Biochemist: The target is the NIF system FeS cluster assembly NifU C-terminal domain-containing protein from Candidatus Azambacteria.

Target sequence: MTKDSKAKIRKVLNAIRPALALHAGDVELVDFEKKSGVVTLRLKGGCMACPFSPMTGKEIEKILKREAAEVKKVKIIN

Starting antibody Fv, numbered sequentially along each chain: VH: QVQLQQPGAELVKPGASVKVSCKASGYTFTSYIMYWVKQRPGQGLEWIGRIVPYSGNTNYNQKFKGKATLTVDKSSSTAYMQLSSLTSEDSAVYYCAINTTPLSGALAYWGQGTSVTVSS VL: DIVMTQSQKFMSTSVGDRVSVTCKASQNIIFQLAWYQQKPGQSPKALIYSASFRHSGVPDRFTGSGSGTDFTLTISNVQSEDLAEYFCQQYYGSVSTFGAGTKLELK

This is the structural model for those sequences.
């Protein structure tokens, strides 16, 4: 159920959005491909300039894999 | 390695103010959020507030508004907490701490703590 | 403020035991929960973040579980160096709060 998987992904993103906002950043769900389990996210604002931006992507992936079993990989785009 | 250096002790008189320093090293100062926590025996841990060093933006626990003022000096990678109008209720150990990711308010690295004693 | 309740102030255990420390939030905090260990005269040490992720260097005998309002820190195969006080912390709200702590004591 792609709709249910996207709801879980959005719930996680909403939970972390306040922390990103402290750095003038945000996150957008661009796409979720259910067959491959790939989530595509866009990090916005200060998150792009943060020297730990790759760390942020890896932490989001770690949380998403735990919270939504269908997620296998997170891809960050600009 | 991440280090947060605080003075060990401050002895101050009631009604005075004290400014507790937290000198950061081993990481990019402006990339992490600085948090302050109070600990009294029997009172546990109290979250005082946080400051974003990049912007100077602050947020305080309502209990500490008017009591604590958080500032940073980016040029020296040092955070400060000023406590005003000191009373015996302010006698405690005060910690500075940082998160390690933008996603988390969990306090990954802690200073050694500053013991503030308010005594006549 | 979100109130974090650790209903057990003290817990008795023996080396080699499995012990669980509980923490209950007054409202749904999803997974925005951390655990700390503190020994006398020391600053708190980070153990768990995001309810179940171990900080670097934390032994795998420490596990965090739960979500929403009910959270547990489990210590398997308790060692003498694990005798300490344990605190939970929520960071879901704009103002963070801690539980009152649970002291783990030797039987």
């Amino acid at each position: 159920m792609t709709k249910d998987s996207k709801a879980k992904i959005r719930k996680v993103l909403n939970a972390i959005r306040p922390a990103l906002a402290l750095h003038a950043g945000d996150v957008e769900l661009v796409d979720f491909e259910k067959k491959s389990g790939v989530v595509t996210l866009r990090l916005k604002g200060g998150c792009m300039a943060c020297p730990f931006s790759p760390m942020t992507g890896k932490e989001i992936e770690k949380i998403l894999k735990r919270e939504a079993a269908e997620v296998k990989k997170v891809k960050i785009i600009n | 390695q991440v280090q947060l250096q605080q003075p060990g002790a401050e002895l101050v008189k009631p009604g005075a103010s004290v400014k507790v320093s937290c000198k950061a090293s081993g990481y990019t100062f402006t990339s992490y959020i600085m948090y302050w926590v109070k600990q009294r025996p029997g009172q546990g841990l109290e979250w005082i507030g946080r400051i974003v060093p990049y912007s100077g933006n602050t947020n305080y626990n309502q209990k500490f508004k008017g009591k604590a003022t958080l500032t940073v000096d980016k040029s020296s990678s040092t955070a400060y907490m000023q406590l005003s109008s000191l009373t015996s209720e302010d006698s405690a150990v005060y910690y500075c701490a940082i998160n390690t990711t933008p996603l988390s308010g969990a306090l990954a690295y802690w200073g050694q703590g500053t013991s503030v004693t308010v005594s006549s | 403020d979100i109130v974090m309740t650790q209903s057990q102030k003290f817990m008795s255990t023996s080396v080699g035991d499995r012990v669980s420390v509980t923490c209950k939030a007054s409202q749904n905090i999803i997974f925005q929960l951390a655990w700390y260990q503190q020994k006398p005269g020391q600053s708190p040490k980070a153990l768990i973040y995001s309810a179940s992720f171990r900080h670097s260097g934390v032994p795998d005998r420490f596990t965090g579980s739960g979500s929403g309002t009910d959270f547990t820190l489990t210590i398997s195969n308790v060692q003498s160096e694990d005798l300490a006080e344990y605190f939970c912390q929520q960071y879901y709200g704009s103002v963070s709060t801690f539980g009152a702590g649970t002291k783990l004591e030797l039987k």

Structural biologist: All structures and binding changes here are computed predictions, not observations.

Biochemist: Say we engineer in VL Phe53→Leu. Predicted gain, loss, or no real change in binding?

Structural biologist: A loss. In CDR-L2, the ring lies against target Lys62, Ile63 and Arg66, whereas leucine reaches only Lys62. Hydrogen bonds from VL Tyr49 and Ser50 also go, so the broad ring probably supports its neighbors. We keep the starting design.

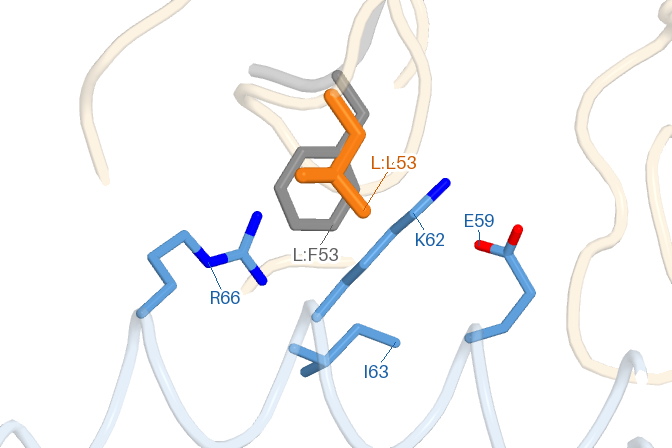
VL Phe53→Leu near target Lys62, Ile63 and Arg66, with the old side chain gray, the new one orange and target residues blue. Each close-up shows one of several predicted models, with close polar atoms joined by dashes; the discussion ignores those that don't recur across predictions.

Biochemist: Is predicted binding lost with VH Ser31→Met + VL Phe31→Tyr + VL Ser52→Gln?

Structural biologist: Yes, it declines sharply. Originally, VH Ser31 touches target Phe52, VL Phe31 covers target Val12, Ala15, Ile63 and Glu67, and VL Ser52 hydrogen-bonds to target Arg66. The variant cannot be placed reliably, leaving the cause unclear.

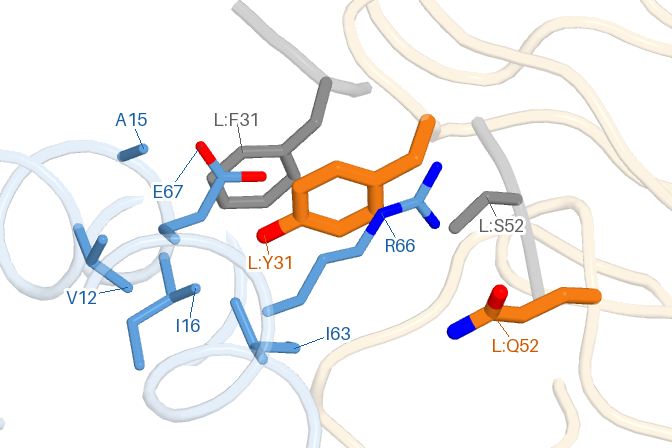
VL Phe31→Tyr + VL Ser52→Gln near target Val12, Ile63 and Arg66.

Biochemist: Can you tell me whether VH Tyr32→Ile + VL Tyr49→Lys + VL Ser52→Asp damages the modelled interface?

Structural biologist: Yes, binding likely suffers. Framework Lys49 trades a hydrogen bond to target Lys62 for a salt bridge to Glu59, and Asp52 pairs with target Arg66. But VH Ile32 loses a faint contact, and VH Thr101, VL Phe31 and VL Ser50 each lose one too. Exposed salt bridges may not repay that.

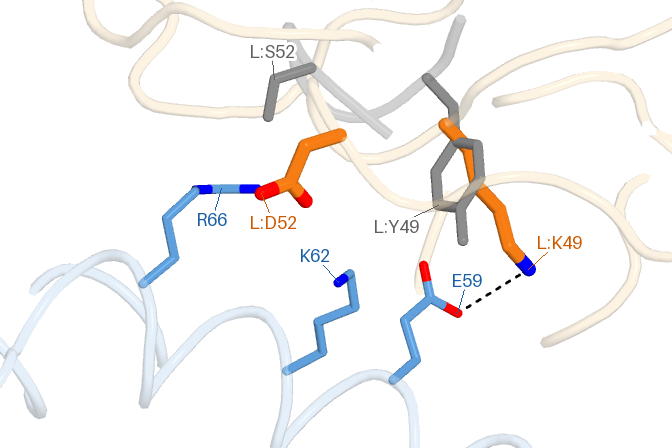
VL Tyr49→Lys + VL Ser52→Asp near target Glu59, Lys62 and Arg66.

Biochemist: Is the antibody predicted to bind better with VH Thr100→Val + VL Phe53→Gln?

Structural biologist: No, much worse. No dependable pose emerges. VH Thr100 only grazed target Met55, so I suspect the missing ring against target Ile63, though the swaps aren't separated.

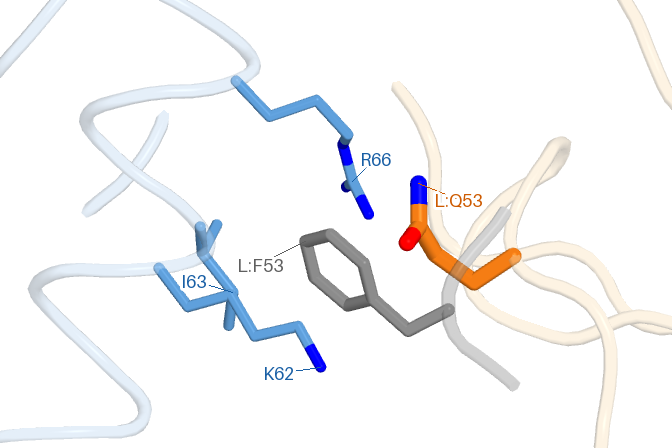
VL Phe53→Gln near target Lys62, Ile63 and Arg66.

Biochemist: Up, down, or flat: how does VH Val52→Ala + VH Thr100→Ile + VL Phe31→Arg affect computed binding?

Structural biologist: Down. Arginine in CDR-L1 keeps target Glu67 but abandons the nonpolar Val12, Ala15 and Ile63. The pose shifts: VH Ala52 settles against target Leu22, VH Ile100 makes no lasting contact, and VH Leu103 leaves target Ile16. Weaker hydrophobic anchoring could explain it.

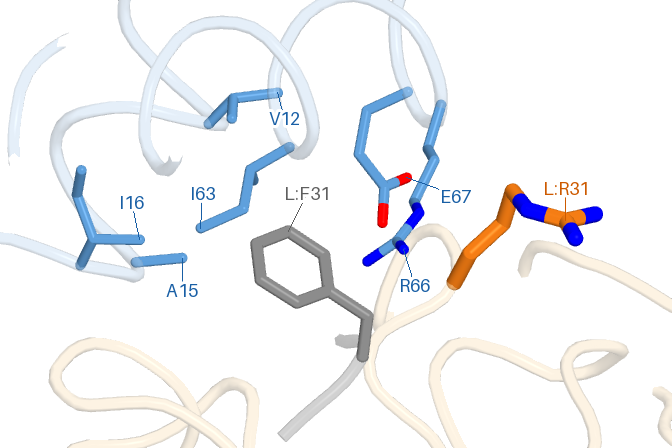
VL Phe31→Arg near target Val12, Ala15, Ile63 and Glu67.

Biochemist: True or false: against the best design so far, VH Thr101→Arg + VL Tyr49→Leu barely changes predicted binding.

Structural biologist: False; it deteriorates badly. In CDR-H3, threonine rests on target Met55 and Glu59. Arginine forms a salt bridge with Glu59 but sits near target Lys62, which probably repels it. VL Leu49 also gives up tyrosine's hydrogen bond to that lysine.

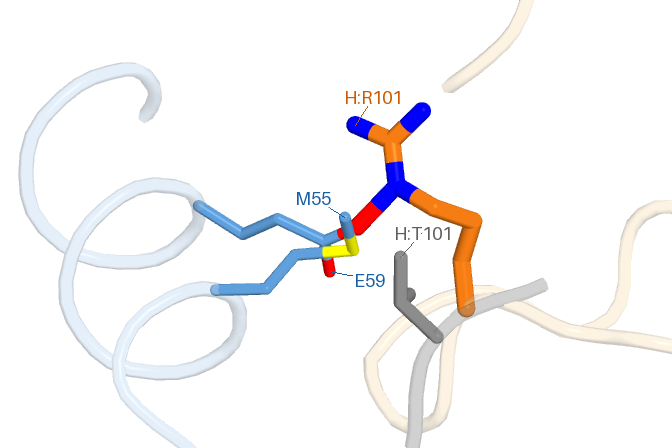
VH Thr101→Arg near target Met55 and Glu59.

Biochemist: Say we introduce VH Ser31→Tyr + VH Ile33→Gln + VL Phe31→Lys. Expected gain, loss, or no real change?

Structural biologist: A loss. VH Tyr31 contacts target Ser53 and Pro54 instead of Phe52. VH Gln33 replaces packing on target Leu22 and His23 with a hydrogen bond to His23. VL Lys31 pairs with target Glu67 but approaches the like-charged Arg66. Polar contacts seem poor substitutes for these hydrophobic ones.

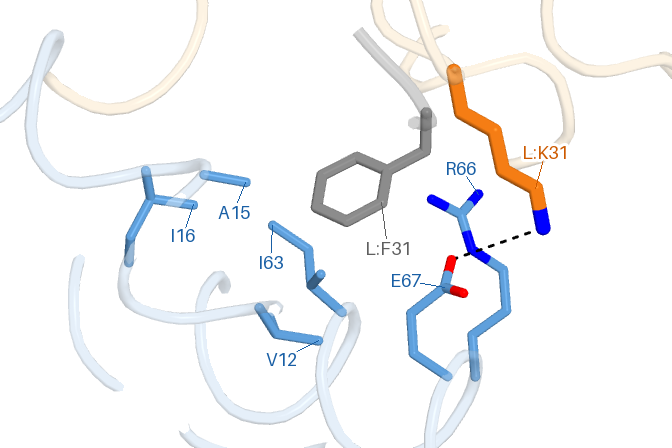
VL Phe31→Lys near target Ile63, Arg66 and Glu67.

Biochemist: Does the model lose binding with VH Arg50→Trp + VL Ser50→Arg + VL Phe53→Asn?

Structural biologist: Yes, severely, and the pose is too uncertain to read. VH Arg50 only brushed target Leu22, but both VL residues held target Arg66. Removing the ring and adding positive charge there are plausible causes.

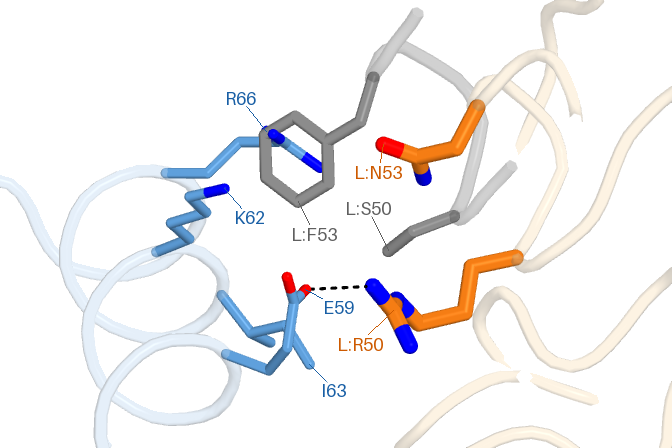
VL Ser50→Arg + VL Phe53→Asn near target Lys62 and Arg66.

Biochemist: Would you expect VH Pro102→Glu + VL Ser52→Val to damage the interface?

Structural biologist: Yes, predicted binding suffers greatly. Proline hardly touches the target, while glutamate packs on target His23 and Phe52 and hydrogen-bonds to Ser53 and Thr56. Partly burying its charge may be costly. Meanwhile, target Arg66 loses hydrogen bonds from VL positions 50 and 52, though it gains one from the VL Gly66 backbone.

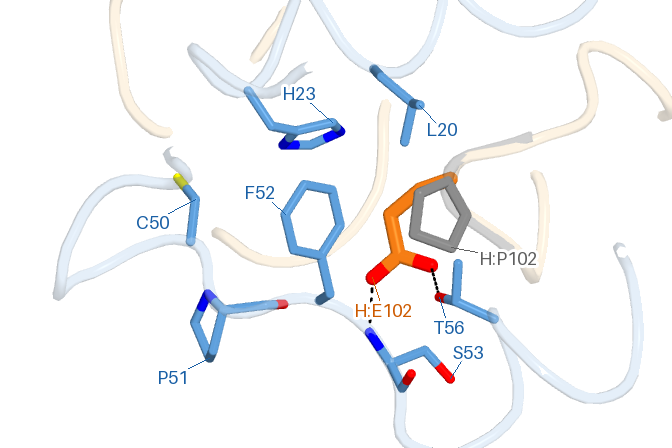
VH Pro102→Glu near target His23, Phe52, Ser53 and Thr56.

Biochemist: Is modelled binding better with VH Thr101→Asn + VH Pro102→Phe + VH Gly105→Leu?

Structural biologist: Yes, better. Asn101 hydrogen-bonds to target Glu59 without adding charge, Phe102 lies against target His23 and Pro51, and Leu105 reaches target Ala19 and Leu22, where glycine offered nothing. The fuller CDR-H3 surface presumably outweighs a lost VL Ser50 hydrogen bond. No swap can take sole credit, and all three carry forward.

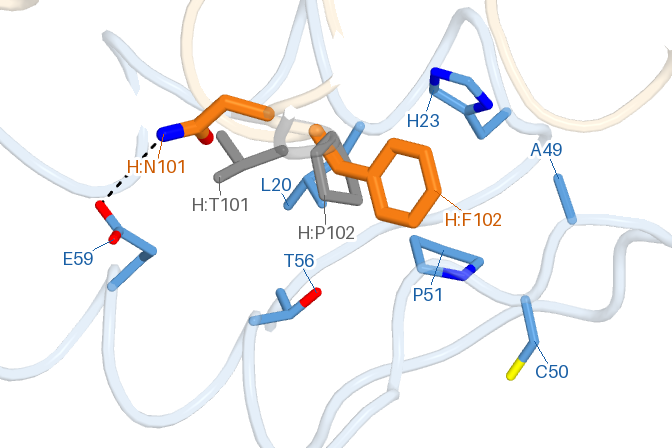
VH Thr101→Asn + VH Pro102→Phe near target His23, Pro51 and Glu59.

Biochemist: Up, down, or flat: what is predicted for VL Gln32→Leu?

Structural biologist: Up, so it joins the best design so far. Glutamine in CDR-L1 hydrogen-bonds to the backbone of target Ala15, while leucine merely brushes that residue. The contacts don't explain the gain; perhaps leucine is cheaper to strip of water.

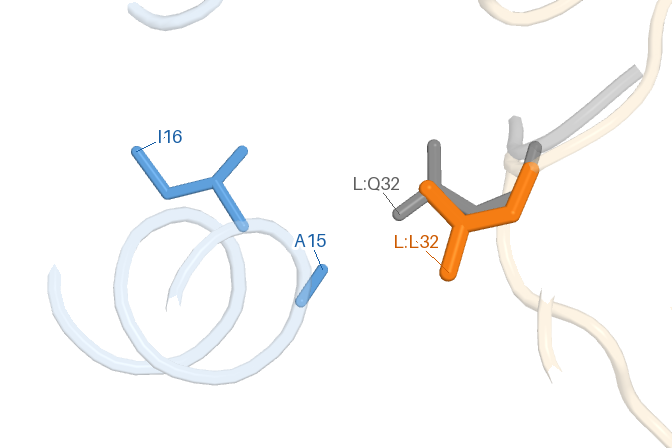
VL Gln32→Leu near target Ala15 and Ile16.

Biochemist: True or false: VH Arg50→Ser + VL Ser52→Tyr changes computed binding very little.

Structural biologist: False; it falls steeply. VL Tyr52 packs on target Arg66 and hydrogen-bonds to Glu67, replacing serine's bond to Arg66. VH Ser50 loses a faint touch on target Leu22, and VH Ser31 and Tyr54 lose their holds around target Leu22 and His23. Either swap could be responsible.

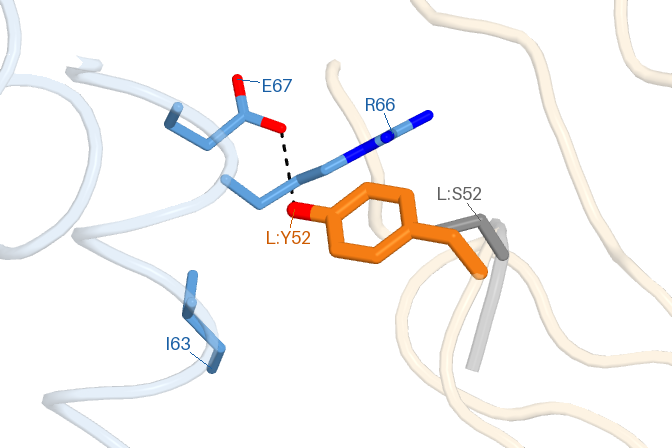
VL Ser52→Tyr near target Arg66 and Glu67.

Biochemist: Say we make VL Phe31→Leu. Predicted gain, loss, or no real change?

Structural biologist: A large loss, with no trustworthy pose. Phenylalanine spans two target helices, from Val12 and Ala15 to Ile63 and Glu67. Leucine is hydrophobic too, so the ring's size and shape probably matter.

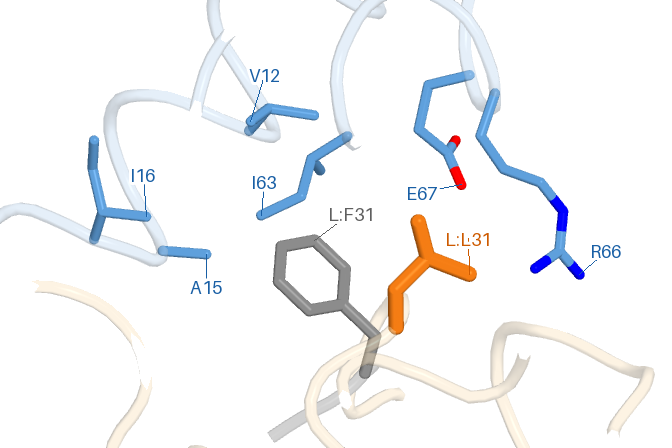
VL Phe31→Leu near target Val12, Ala15, Ile63 and Glu67.

Biochemist: Is predicted binding lost with VH Asn99→Arg?

Structural biologist: Yes, heavily. Arginine turns a glancing contact with target His23 into a hydrogen bond. However, VH Ser31 and Tyr54 lose hydrogen bonds to target His23 and Ala24, and VH Leu105 leaves target Leu22. Despite some new packing elsewhere, the long side chain seems to unsettle this patch.

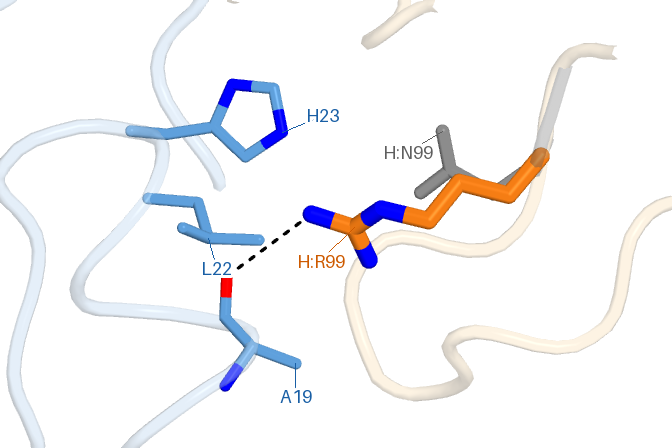
VH Asn99→Arg near target Ala19, Leu22 and His23.

Biochemist: Can you tell me whether VL Ile30→Pro + VL Tyr49→Phe harms the modelled interface?

Structural biologist: Yes, binding likely suffers badly. VL Pro30 and Leu32 sit more closely on target Ala15, but Phe49 lacks the hydroxyl that now bonds to target Glu59 and Lys62. That could matter, as could proline constraining CDR-L1.

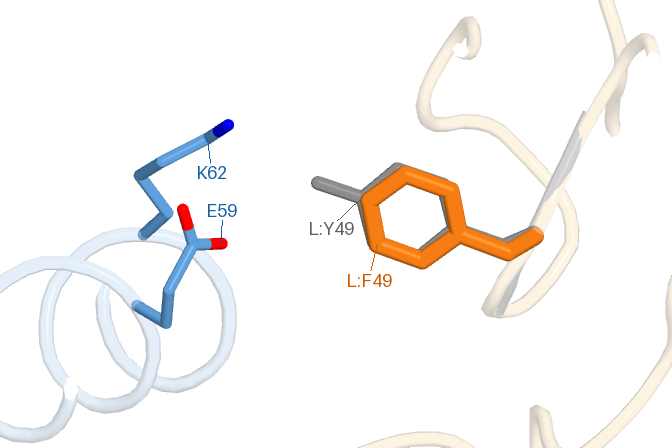
VL Tyr49→Phe near target Glu59 and Lys62.

Biochemist: Is the antibody expected to bind better with VL Tyr49→His?

Structural biologist: No, about the same, so tyrosine stays. Histidine makes no lasting target contact, and VH Asn101 loses its bond to target Glu59 too. These hydrogen bonds appear dispensable, so the missing hydroxyl alone is unlikely to explain the previous round.

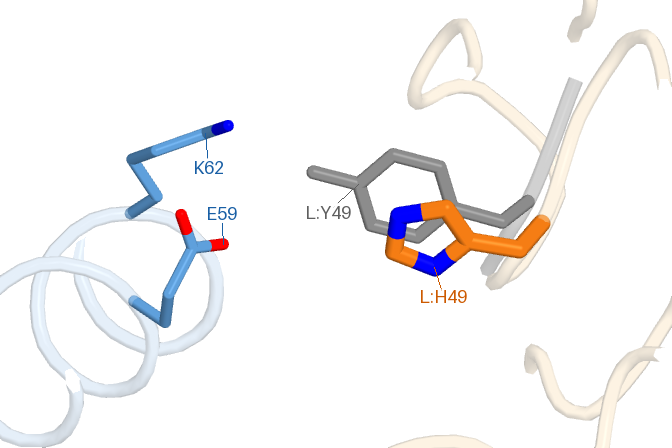
VL Tyr49→His near target Glu59 and Lys62.

Biochemist: Up, down, or flat: how does VH Ser31→Arg + VH Leu103→Val affect predicted binding?

Structural biologist: Up, and both are kept. VH Arg31 retains serine's backbone hydrogen bond to target His23. Val103 still packs on target Ile16, Leu20 and Ile60 but releases Glu59 and Ile63, while VL Tyr49 settles against Glu59. Valine may fit more comfortably, although its contribution isn't isolated.

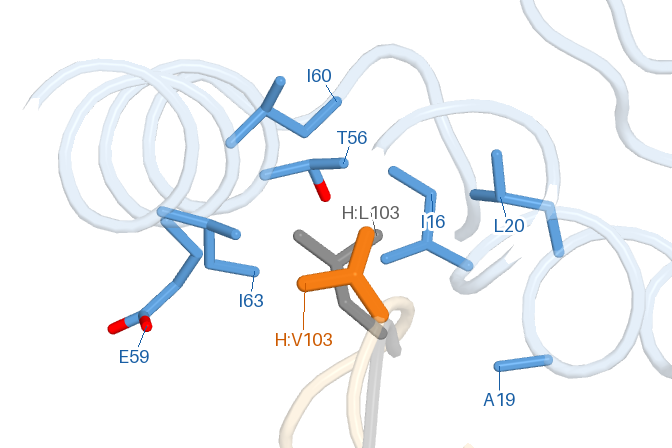
VH Leu103→Val near target Ile16, Leu20 and Ile60.

Biochemist: True or false: VH Tyr32→Ser + VL Phe31→Gln leaves modelled binding nearly unchanged.

Structural biologist: False; it deteriorates sharply. VH position 32 only skims target His23 either way. VL Gln31 hydrogen-bonds to target Glu67 and the Ile63 backbone but leaves Val12, Ala15 and Ile16, and VH Val103 loses target Leu20. Lost hydrophobic packing is again the likely cause.

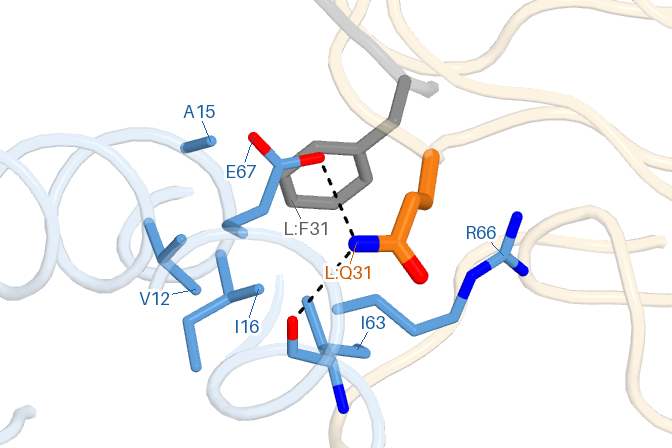
VL Phe31→Gln near target Val12, Ile16, Ile63 and Glu67.

Biochemist: Which design comes out best overall?

Structural biologist: The one with VH Ser31→Arg + VH Thr101→Asn + VH Pro102→Phe + VH Leu103→Val + VH Gly105→Leu + VL Gln32→Leu. Its predicted binding is far better than the starting design's, with a confidently modelled interface.

Final sequence: VH: QVQLQQPGAELVKPGASVKVSCKASGYTFTRYIMYWVKQRPGQGLEWIGRIVPYSGNTNYNQKFKGKATLTVDKSSSTAYMQLSSLTSEDSAVYYCAINTNFVSLALAYWGQGTSVTVSS VL: DIVMTQSQKFMSTSVGDRVSVTCKASQNIIFLLAWYQQKPGQSPKALIYSASFRHSGVPDRFTGSGSGTDFTLTISNVQSEDLAEYFCQQYYGSVSTFGAGTKLELK

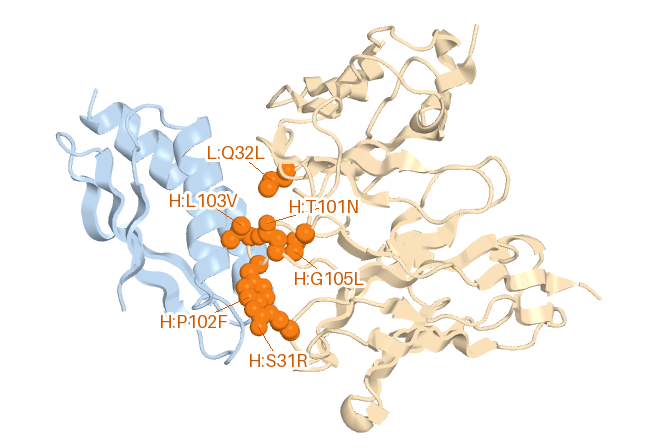
The whole final complex, with the target pale blue, the antibody pale orange and changed side chains as orange spheres.

Biochemist: What does this target want from a binder?

Structural biologist: The predictions favor hydrophobic coverage of its helices. Keep phenylalanine at VL 31, across target Val12, Ala15, Ile16, Ile63 and Glu67, and at VL 53, against target Lys62, Ile63 and Arg66. Even leucine falls short at both, though it beats glutamine at VL 32.

In VH, they favor a combination: compact Val103 on target Ile16, Leu20 and Ile60, with Ile33, Phe102 and Leu105 covering target Ala19, Leu22 and His23.

Neutral polar groups suit the charged rim: VH Asn101 by target Glu59, and VL Ser50 and Ser52 by target Arg66. VL 49 accepts tyrosine or histidine. Avoid arginine at VH 99, and be wary of positive charges near target Lys62 or Arg66, or of trading hydrophobic packing for extra hydrogen bonds and salt bridges.